The target is an AsnC family transcriptional regulator from Litoreibacter.

Target sequence: MNCVFVQIRCKPGQGYKVAEEIVLREFHSELYSTSGAFDLLLKVYVPESDDIGKFINDNLLSIEGIERTLTTLTFKAF

Starting minibinder sequence: SSLQRIKRAFVREFREFIENDYPGEPVIREVLEEALENYVDMLRVLLAAGELPGVDPEVLEAVIQAAREEVERILEEHS

Modelled complex:
């Protein structure tokens, strides 16, 4: 499993709606509220056999209220 | 050293972050500093959440400084 973190910026006023939808879809391990340029930080485990970019897009792309996402790869190198 | 290995790992992750999340963006200071700020914000949240095993606040600050230096190196490579 690859541990992947995704930063999510939501449209104004949409943060709680986006967070609720992510929780309902149950593909995540953890969801953190953040401050700064992004509103949420998502932790998800992706099977090593799966394309990480496709997995994230398939689960997030259809959620209304997301303005931008950034995806960070795993930290296994340390 | 263990610190140098950790710094190299995070700098490599930072470069991948830029490649994956800023595709097609110009290689200019404004873009790289935005990417750095977002990467650092994520690392600080992760440290506070206990998601960075083996990294204490002092190590994290060294990693951040290494990433900051990497921005300068990338700009030099593309000047």
């Amino acid at each position: 499993m690859n541990c992947v973190f995704v930063q999510i910026r939501c449209k104004p006023g949409q943060g709680y709606k986006v967070a609720e939808e992510i929780v309902l879809r149950e593909f995540h391990s953890e969801l953190y509220s953040t401050s700064g340029a992004f509103d949420l930080l998502l932790k998800v485990y992706v099977p090593e056999s799966d394309d990480i970019g496709k997995f994230i897009n398939d689960n997030l792309l259809s959620i209304e209220g997301i303005e931008r996402t950034l995806t960070t790869l795993t930290f296994k190198a340390f | 050293s263990s610190l140098q290995r950790i710094k190299r790992a995070f700098v490599r992750e930072f470069r991948e972050f830029i490649e994956n999340d800023y595709p097609g963006e110009p290689v200019i200071r404004e873009v790289l500093e935005e990417a750095l700020e977002n990467y650092v914000d994520m690392l600080r949240v992760l440290l506070a959440a206990g998601e960075l095993p083996g990294v204490d606040p002092e190590v994290l600050e060294a990693v951040i400084q290494a990433a900051r230096e990497e921005v300068e190196r990338i700009l030099e490579e593309h000047s």

Nothing here is measured: all structures and effects on binding are a model's predictions.

Problem: The first candidate makes the binder replacements Ile6Met and Glu16Arg in helix 1, and Asn38Met and Met42Gln in helix 2. The starting design has no reliable placement on the target, so the old residues' contacts are unknown. How does the candidate compare?

Solution: It is predicted to bind more weakly. Its placement is also uncertain, leaving no contacts to explain why. The starting design remains the parent sequence, on which the next candidate is built.

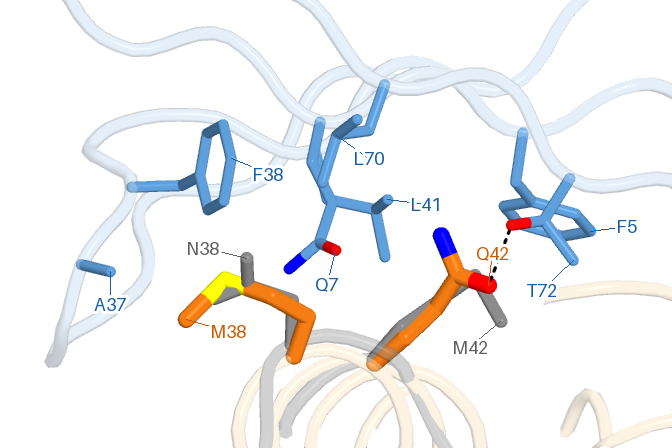
Met42Gln and Asn38Met are shown near target Gln7, Phe38, Leu41 and Leu70, with old side chains gray, new ones orange and target residues blue. Here and below, any dashes link polar atoms that lie close in one sampled model; a bond that most other predictions lack is treated as absent in the text.

Problem: Asn20Leu exchanges a polar amide in helix 1, with no known partner, for a hydrophobic side chain. What follows?

Solution: Predicted binding is essentially unchanged, and the replacement is not kept. Leucine can help when buried against a partner, but this binder still has no settled position.

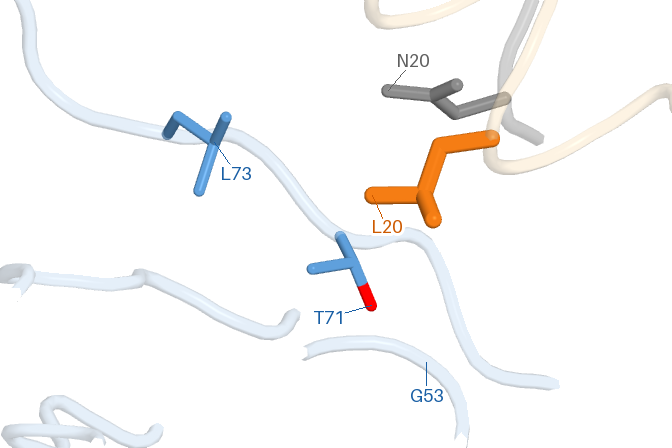
Asn20Leu is shown with target Gly53, Thr71 and Leu73.

Problem: Tyr22Phe removes a hydroxyl and Leu52Lys adds a positive charge, both at binder loop positions with undefined contacts. What does the pair do?

Solution: The pair is predicted to be damaging and is dropped. With no dependable model of the complex, the cause stays open.

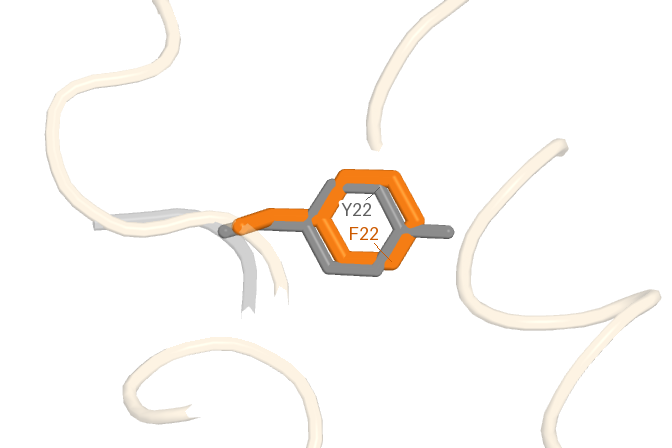
Tyr22Phe is shown in an overlay of the two binders, with no target residue near enough to draw.

Problem: Phe17Tyr adds a hydroxyl to a helix 1 ring whose partners cannot be assigned. Does it matter?

Solution: The candidate is predicted to bind about as well as the parent sequence, which stays. The binder's position is still unclear, so no hydrogen bond can be attributed to the hydroxyl.

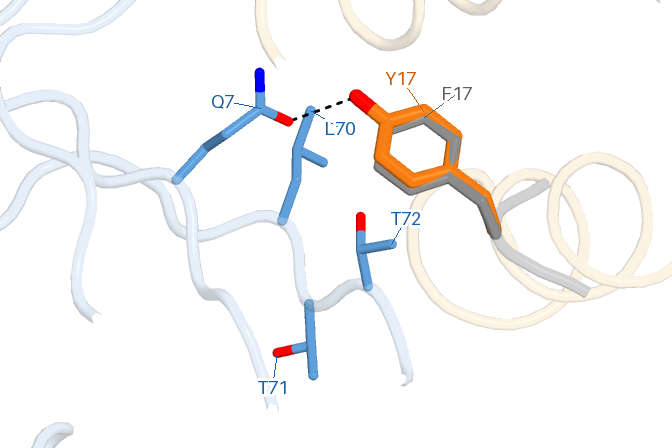
Phe17Tyr appears beside target Gln7, Leu70, Thr71 and Thr72.

Problem: Asn38Lys puts a long, positively charged side chain in helix 2, replacing a short amide with no established contacts. What is the effect?

Solution: This candidate is predicted to bind worse and is set aside. It docks in no trustworthy way, so contacts offer no explanation.

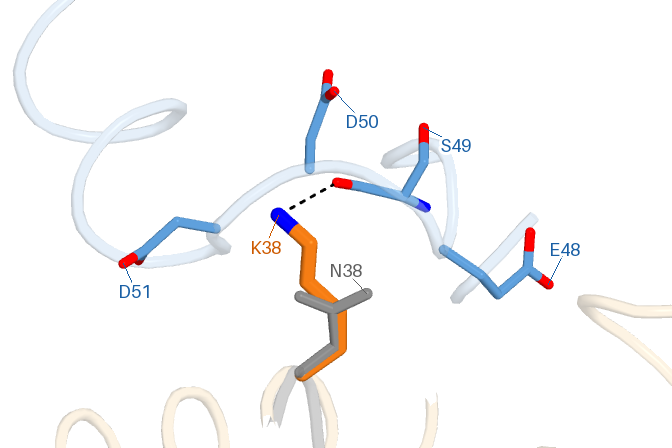
Asn38Lys is overlaid near target Glu48, Ser49, Asp50 and Asp51.

Problem: Glu51Tyr trades an acidic binder loop residue, its partners undetermined, for an aromatic one. How does it fare?

Solution: The replacement is predicted to be damaging, and Glu51 stays. The negative charge may be useful, though neither complex is defined well enough to show how.

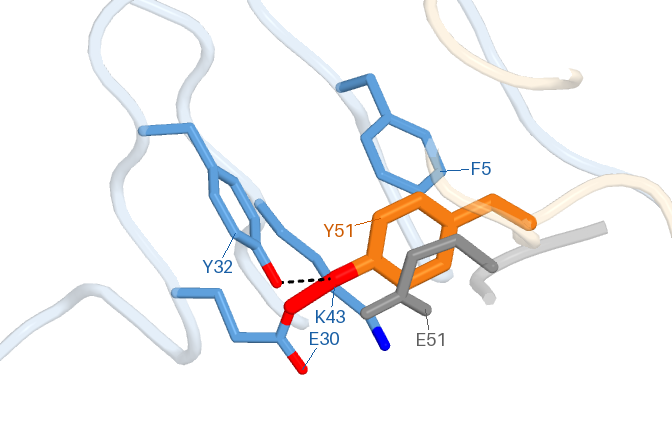
Glu51Tyr is drawn with target Phe5, Glu30, Tyr32 and Lys43.

Problem: Glu16Gln and Asp21Asn turn two helix 1 acids, neither with assignable contacts, into amides of similar size. What happens?

Solution: The candidate is predicted to bind far more tightly and becomes the parent sequence. The binder now takes a definite position. Its Asn21 lies against target Leu70 and Thr71 and hydrogen-bonds to the backbone of Thr71, while its Gln16 makes no lasting contact. An amide can donate a hydrogen bond where a carboxylate cannot, which plausibly suits this target strand. Removing negative charge may also help, and neither replacement is tested alone.

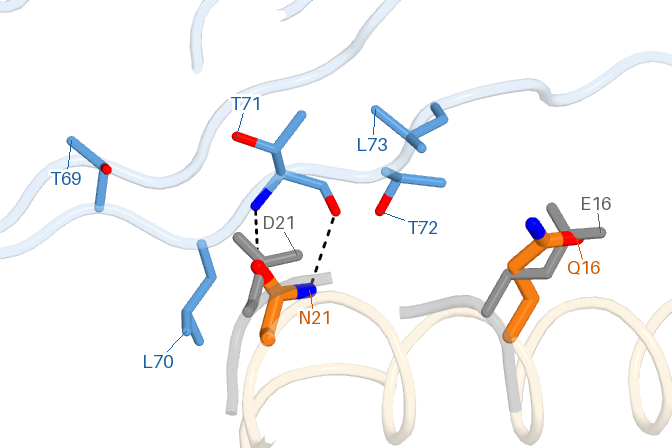
Asp21Asn and Glu16Gln are shown along target residues Thr69 to Leu73.

Problem: Phe10Val and Arg12Ile in helix 1 accompany Tyr39Arg and Leu46Met in helix 2. Binder Phe10 rests on target Phe75 and Phe78, and binder Leu46 on target Phe5, Leu41 and Phe75. Binder Tyr39 only grazes target Phe75, and binder Arg12 has no regular partner. What is the result?

Solution: The set is predicted to be severely damaging and is discarded. The binder loses its defined position. Disturbed packing against the target's phenylalanines is a likely cause, but no single replacement can be blamed.

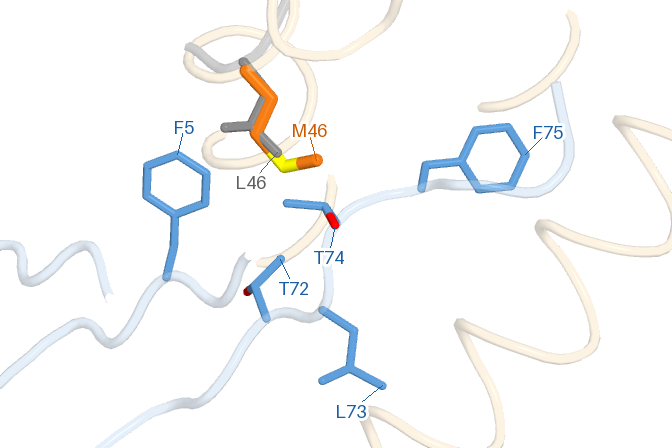
Leu46Met is overlaid near target Phe5, Leu73 and Phe75.

Problem: Asn38Asp makes a helix 2 amide acidic. The asparagine touches target Phe38 and Leu70, and its backbone hydrogen-bonds to target Gln7. How does the design respond?

Solution: It is predicted to bind much more weakly, so Asn38 stays. Asp38 keeps only target Leu70, and the binder shifts. Its Ile6, Ala9 and Glu13 gain contacts, but its Phe17 and Tyr22 leave target Leu70 and its Asn20 leaves target Leu73. A charge is probably costly to bury beside these hydrophobic residues, which would also fit the earlier lysine result.

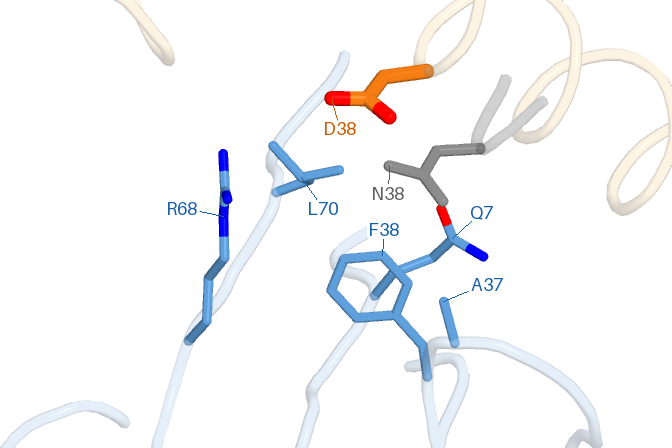
Asn38Asp appears with target Gln7, Phe38, Arg68 and Leu70.

Problem: Asn21His introduces a ring at the helix 1 position that touches target Leu70 and Thr71 and bonds to the latter's backbone. What does this do?

Solution: The candidate is predicted to bind far worse and is not kept. It can no longer be placed with confidence. Histidine can also donate a hydrogen bond, so its bulk or geometry is the likelier difficulty.

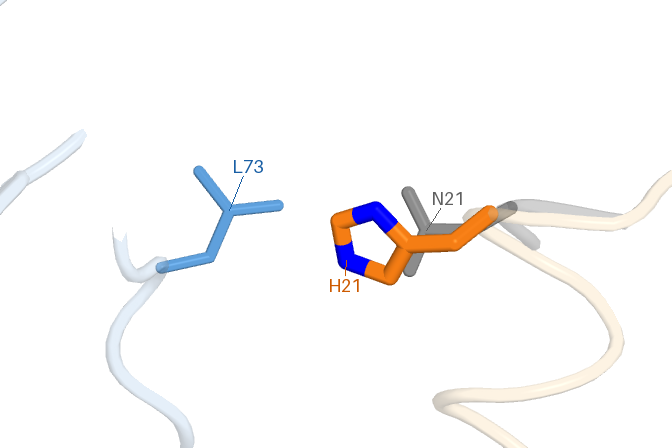
Asn21His is overlaid beside target Leu73.

Problem: Phe17Tyr and Asn21Tyr put two tyrosines in helix 1. Both old residues touch target Leu70, and the asparagine also bonds to target Thr71. How does the combination fare?

Solution: It is predicted to be highly damaging, and the parent sequence stands. No clear binding arrangement survives. Another ring at binder position 21 may repeat the trouble with histidine, although this candidate alone cannot separate the two replacements.

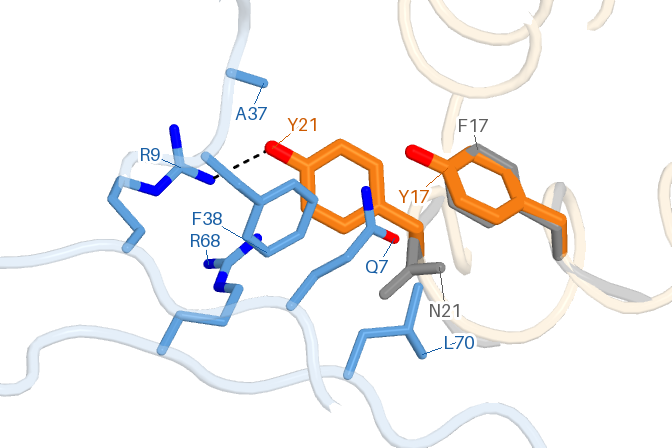
Asn21Tyr and Phe17Tyr are overlaid near target Gln7, Phe38, Arg68 and Leu70.

Problem: Val45Met lengthens a helix 2 side chain that sits against target Tyr32, Thr34 and Leu41. What is the consequence?

Solution: The candidate is predicted to bind more weakly, and valine stays. Methionine retains target Thr34 and Leu41 but loses Tyr32. Other contacts rearrange: binder Asn21 gains a backbone hydrogen bond to target Arg68, while binder Glu34 loses its salt bridge to that arginine. The site seems to suit a compact side chain.

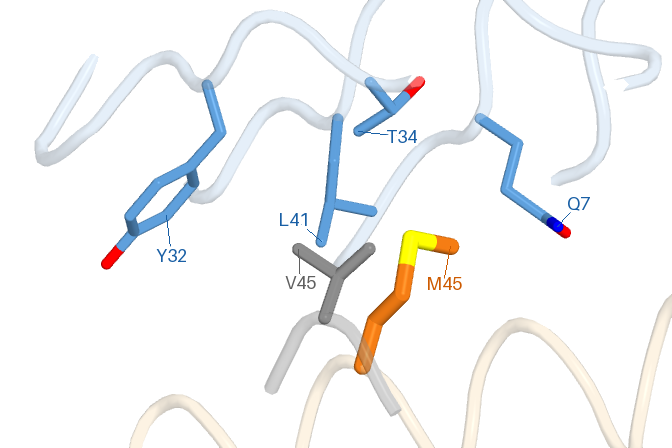
Val45Met is drawn with target Gln7, Tyr32, Thr34 and Leu41.

Problem: Phe10Asp, Arg12Ile and Asn21His in helix 1 come with Glu51Arg in a loop. Binder Glu51 forms a salt bridge with target Lys43 and a hydrogen bond with target Tyr32. As before, the phenylalanine meets target Phe75 and Phe78, the asparagine meets target Leu70 and Thr71, and binder Arg12 is unengaged. What happens?

Solution: This candidate is predicted to bind much worse and is dropped. Its position becomes indeterminate. Asn21His is already damaging alone in the predictions; an acid beside aromatic rings and an arginine facing lysine may add to the cost.

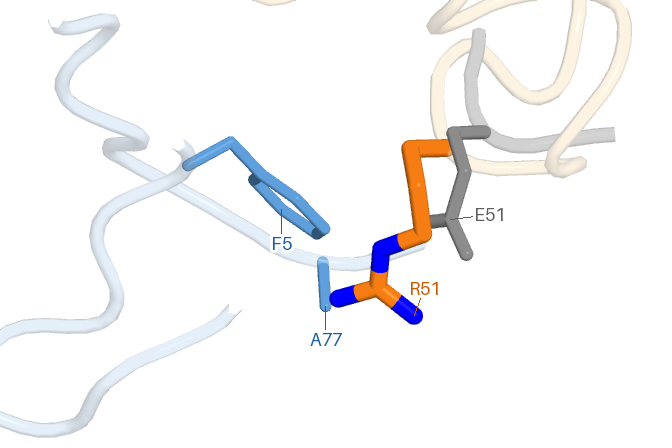
Glu51Arg is overlaid near target Phe5 and Ala77.

Problem: Phe17Tyr is now made alone in the current parent sequence, where this helix 1 ring lies on target Leu70. What does the hydroxyl do here?

Solution: The replacement is predicted to be strongly advantageous and enters the parent sequence. Tyr17 keeps target Leu70, adds target Thr72 and hydrogen-bonds to target Gln7, while some other contacts rearrange. The same replacement makes no predicted difference in the starting design, suggesting that the hydroxyl helps only once the binder is positioned to use it. The result also points to Asn21Tyr as the harmful member of the earlier tyrosine pair.

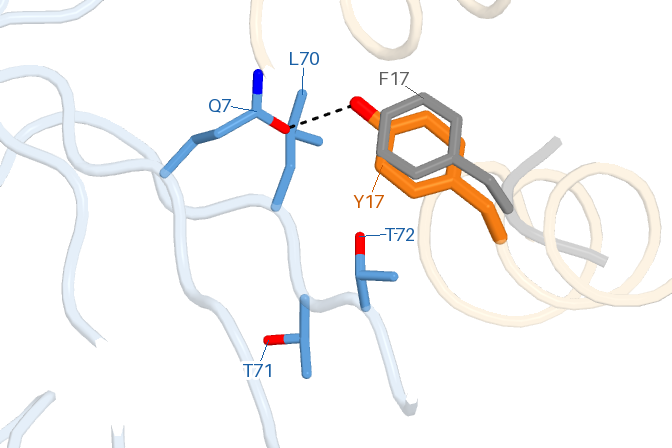
Phe17Tyr is shown among target Gln7, Leu70, Thr71 and Thr72.

Problem: Lys7Arg, Glu13Asn and Asn20Leu in helix 1 join Val27Pro in a loop. Of the old residues, only Glu13 consistently touches the target, at Thr72. How does this candidate compare?

Solution: It is predicted to bind better, and all four replacements are carried forward. Binder Asn13 hydrogen-bonds to the backbone of target Leu73 and touches target Phe75 and Phe78. Binder Leu20 settles against target Thr71 and Leu73, while binder Arg7 and Pro27 have no persistent target partners. The new bond and hydrophobic packing probably explain the gain, though the credit cannot be divided.

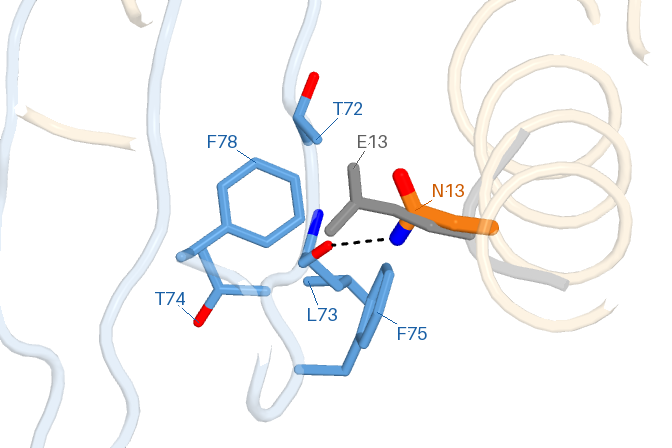
Glu13Asn appears with target Thr72, Leu73, Phe75 and Phe78.

Problem: Phe10Tyr and Asn13Met alter helix 1, and Val45Leu and Ala49Leu alter helix 2. Binder Phe10 touches target Phe75, Ala77 and Phe78, and binder Asn13 bonds to target Leu73. The valine meets target Thr34 and Leu41, and the alanine target Tyr32. What do larger side chains bring?

Solution: The candidate is predicted to bind far more weakly and is discarded. Tyr10 keeps only target Phe75, and Met13 touches target Thr74 and Phe75 without the backbone bond. Both new leucines reach only target Leu41, Leu49 just marginally. Binder Tyr17 and Asn38 also lose their bonds to target Gln7. The combined bulk may keep the helices from seating closely.

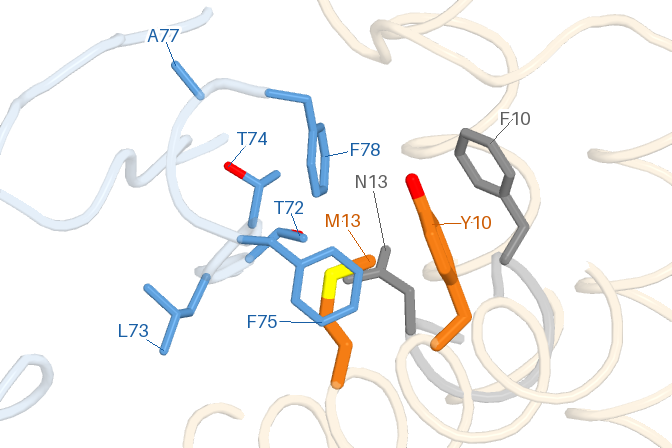
Asn13Met and Phe10Tyr are drawn with target Leu73, Thr74, Phe75, Ala77 and Phe78.

Problem: Asn21Ser shortens the helix 1 residue that touches target Leu70 and bonds to target Arg68 and Thr71. Leu43His makes a helix 2 residue lying on target Phe78 more polar. What is the outcome?

Solution: The pair is predicted to be very damaging and is not kept. Ser21 preserves both hydrogen bonds but no longer nestles against target Thr71, and His43 has no stable target contact. Despite some new contacts elsewhere, binder Tyr17 loses its bond to target Gln7. Poorer packing at either replaced position could be responsible.

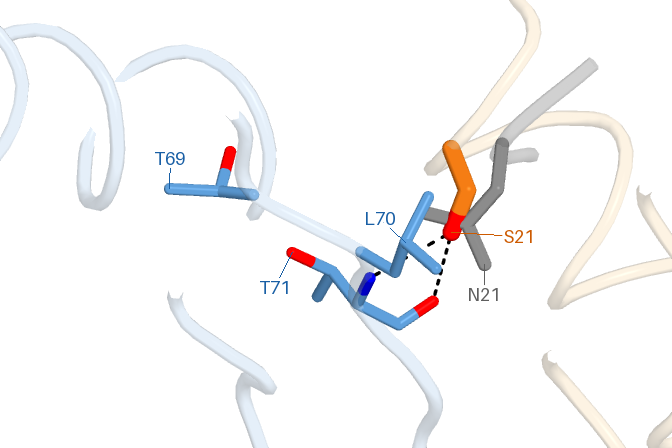
Asn21Ser is shown beside target Thr69, Leu70 and Thr71.

The best design overall carries Lys7Arg, Glu13Asn, Glu16Gln, Phe17Tyr, Asn20Leu, Asp21Asn and Val27Pro. It is predicted to bind far more tightly than the starting design, with a confidently modelled interface.

Final sequence: SSLQRIRRAFVRNFRQYIELNYPGEPPIREVLEEALENYVDMLRVLLAAGELPGVDPEVLEAVIQAAREEVERILEEHS

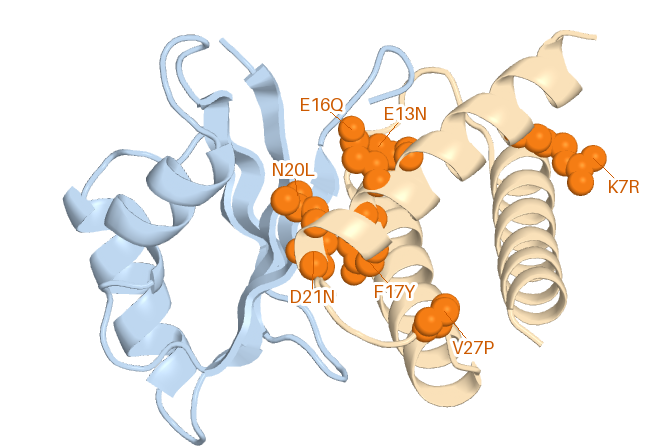
The whole final complex shows the target in pale blue and the binder in pale orange, with side chains that differ from the start as orange spheres.

The predictions favor a binder whose first helix offers neutral hydrogen-bonding side chains to the target's strands: Asn21 to the backbone of target Thr71, Asn13 to that of target Leu73, and Tyr17 to target Gln7. Hydrophobic packing surrounds these bonds, with binder Leu20 on target Leu73 and binder Phe10, Leu43 and Leu46 together covering target Phe5, Phe75 and Phe78. Helix 2 is best served by neutral Asn38 beside target Phe38 and Leu70, and compact Val45 against target Thr34 and Leu41. In the following loop, acidic Glu51 pairs with target Lys43 and Tyr32.

The predictions disfavor rings at binder position 21, either charge at 38, methionine at 45 and tyrosine at 51. Less certainly, since these replacements come in groups, they argue against shrinking or charging Phe10, making Leu43 polar, or enlarging several interface side chains at once.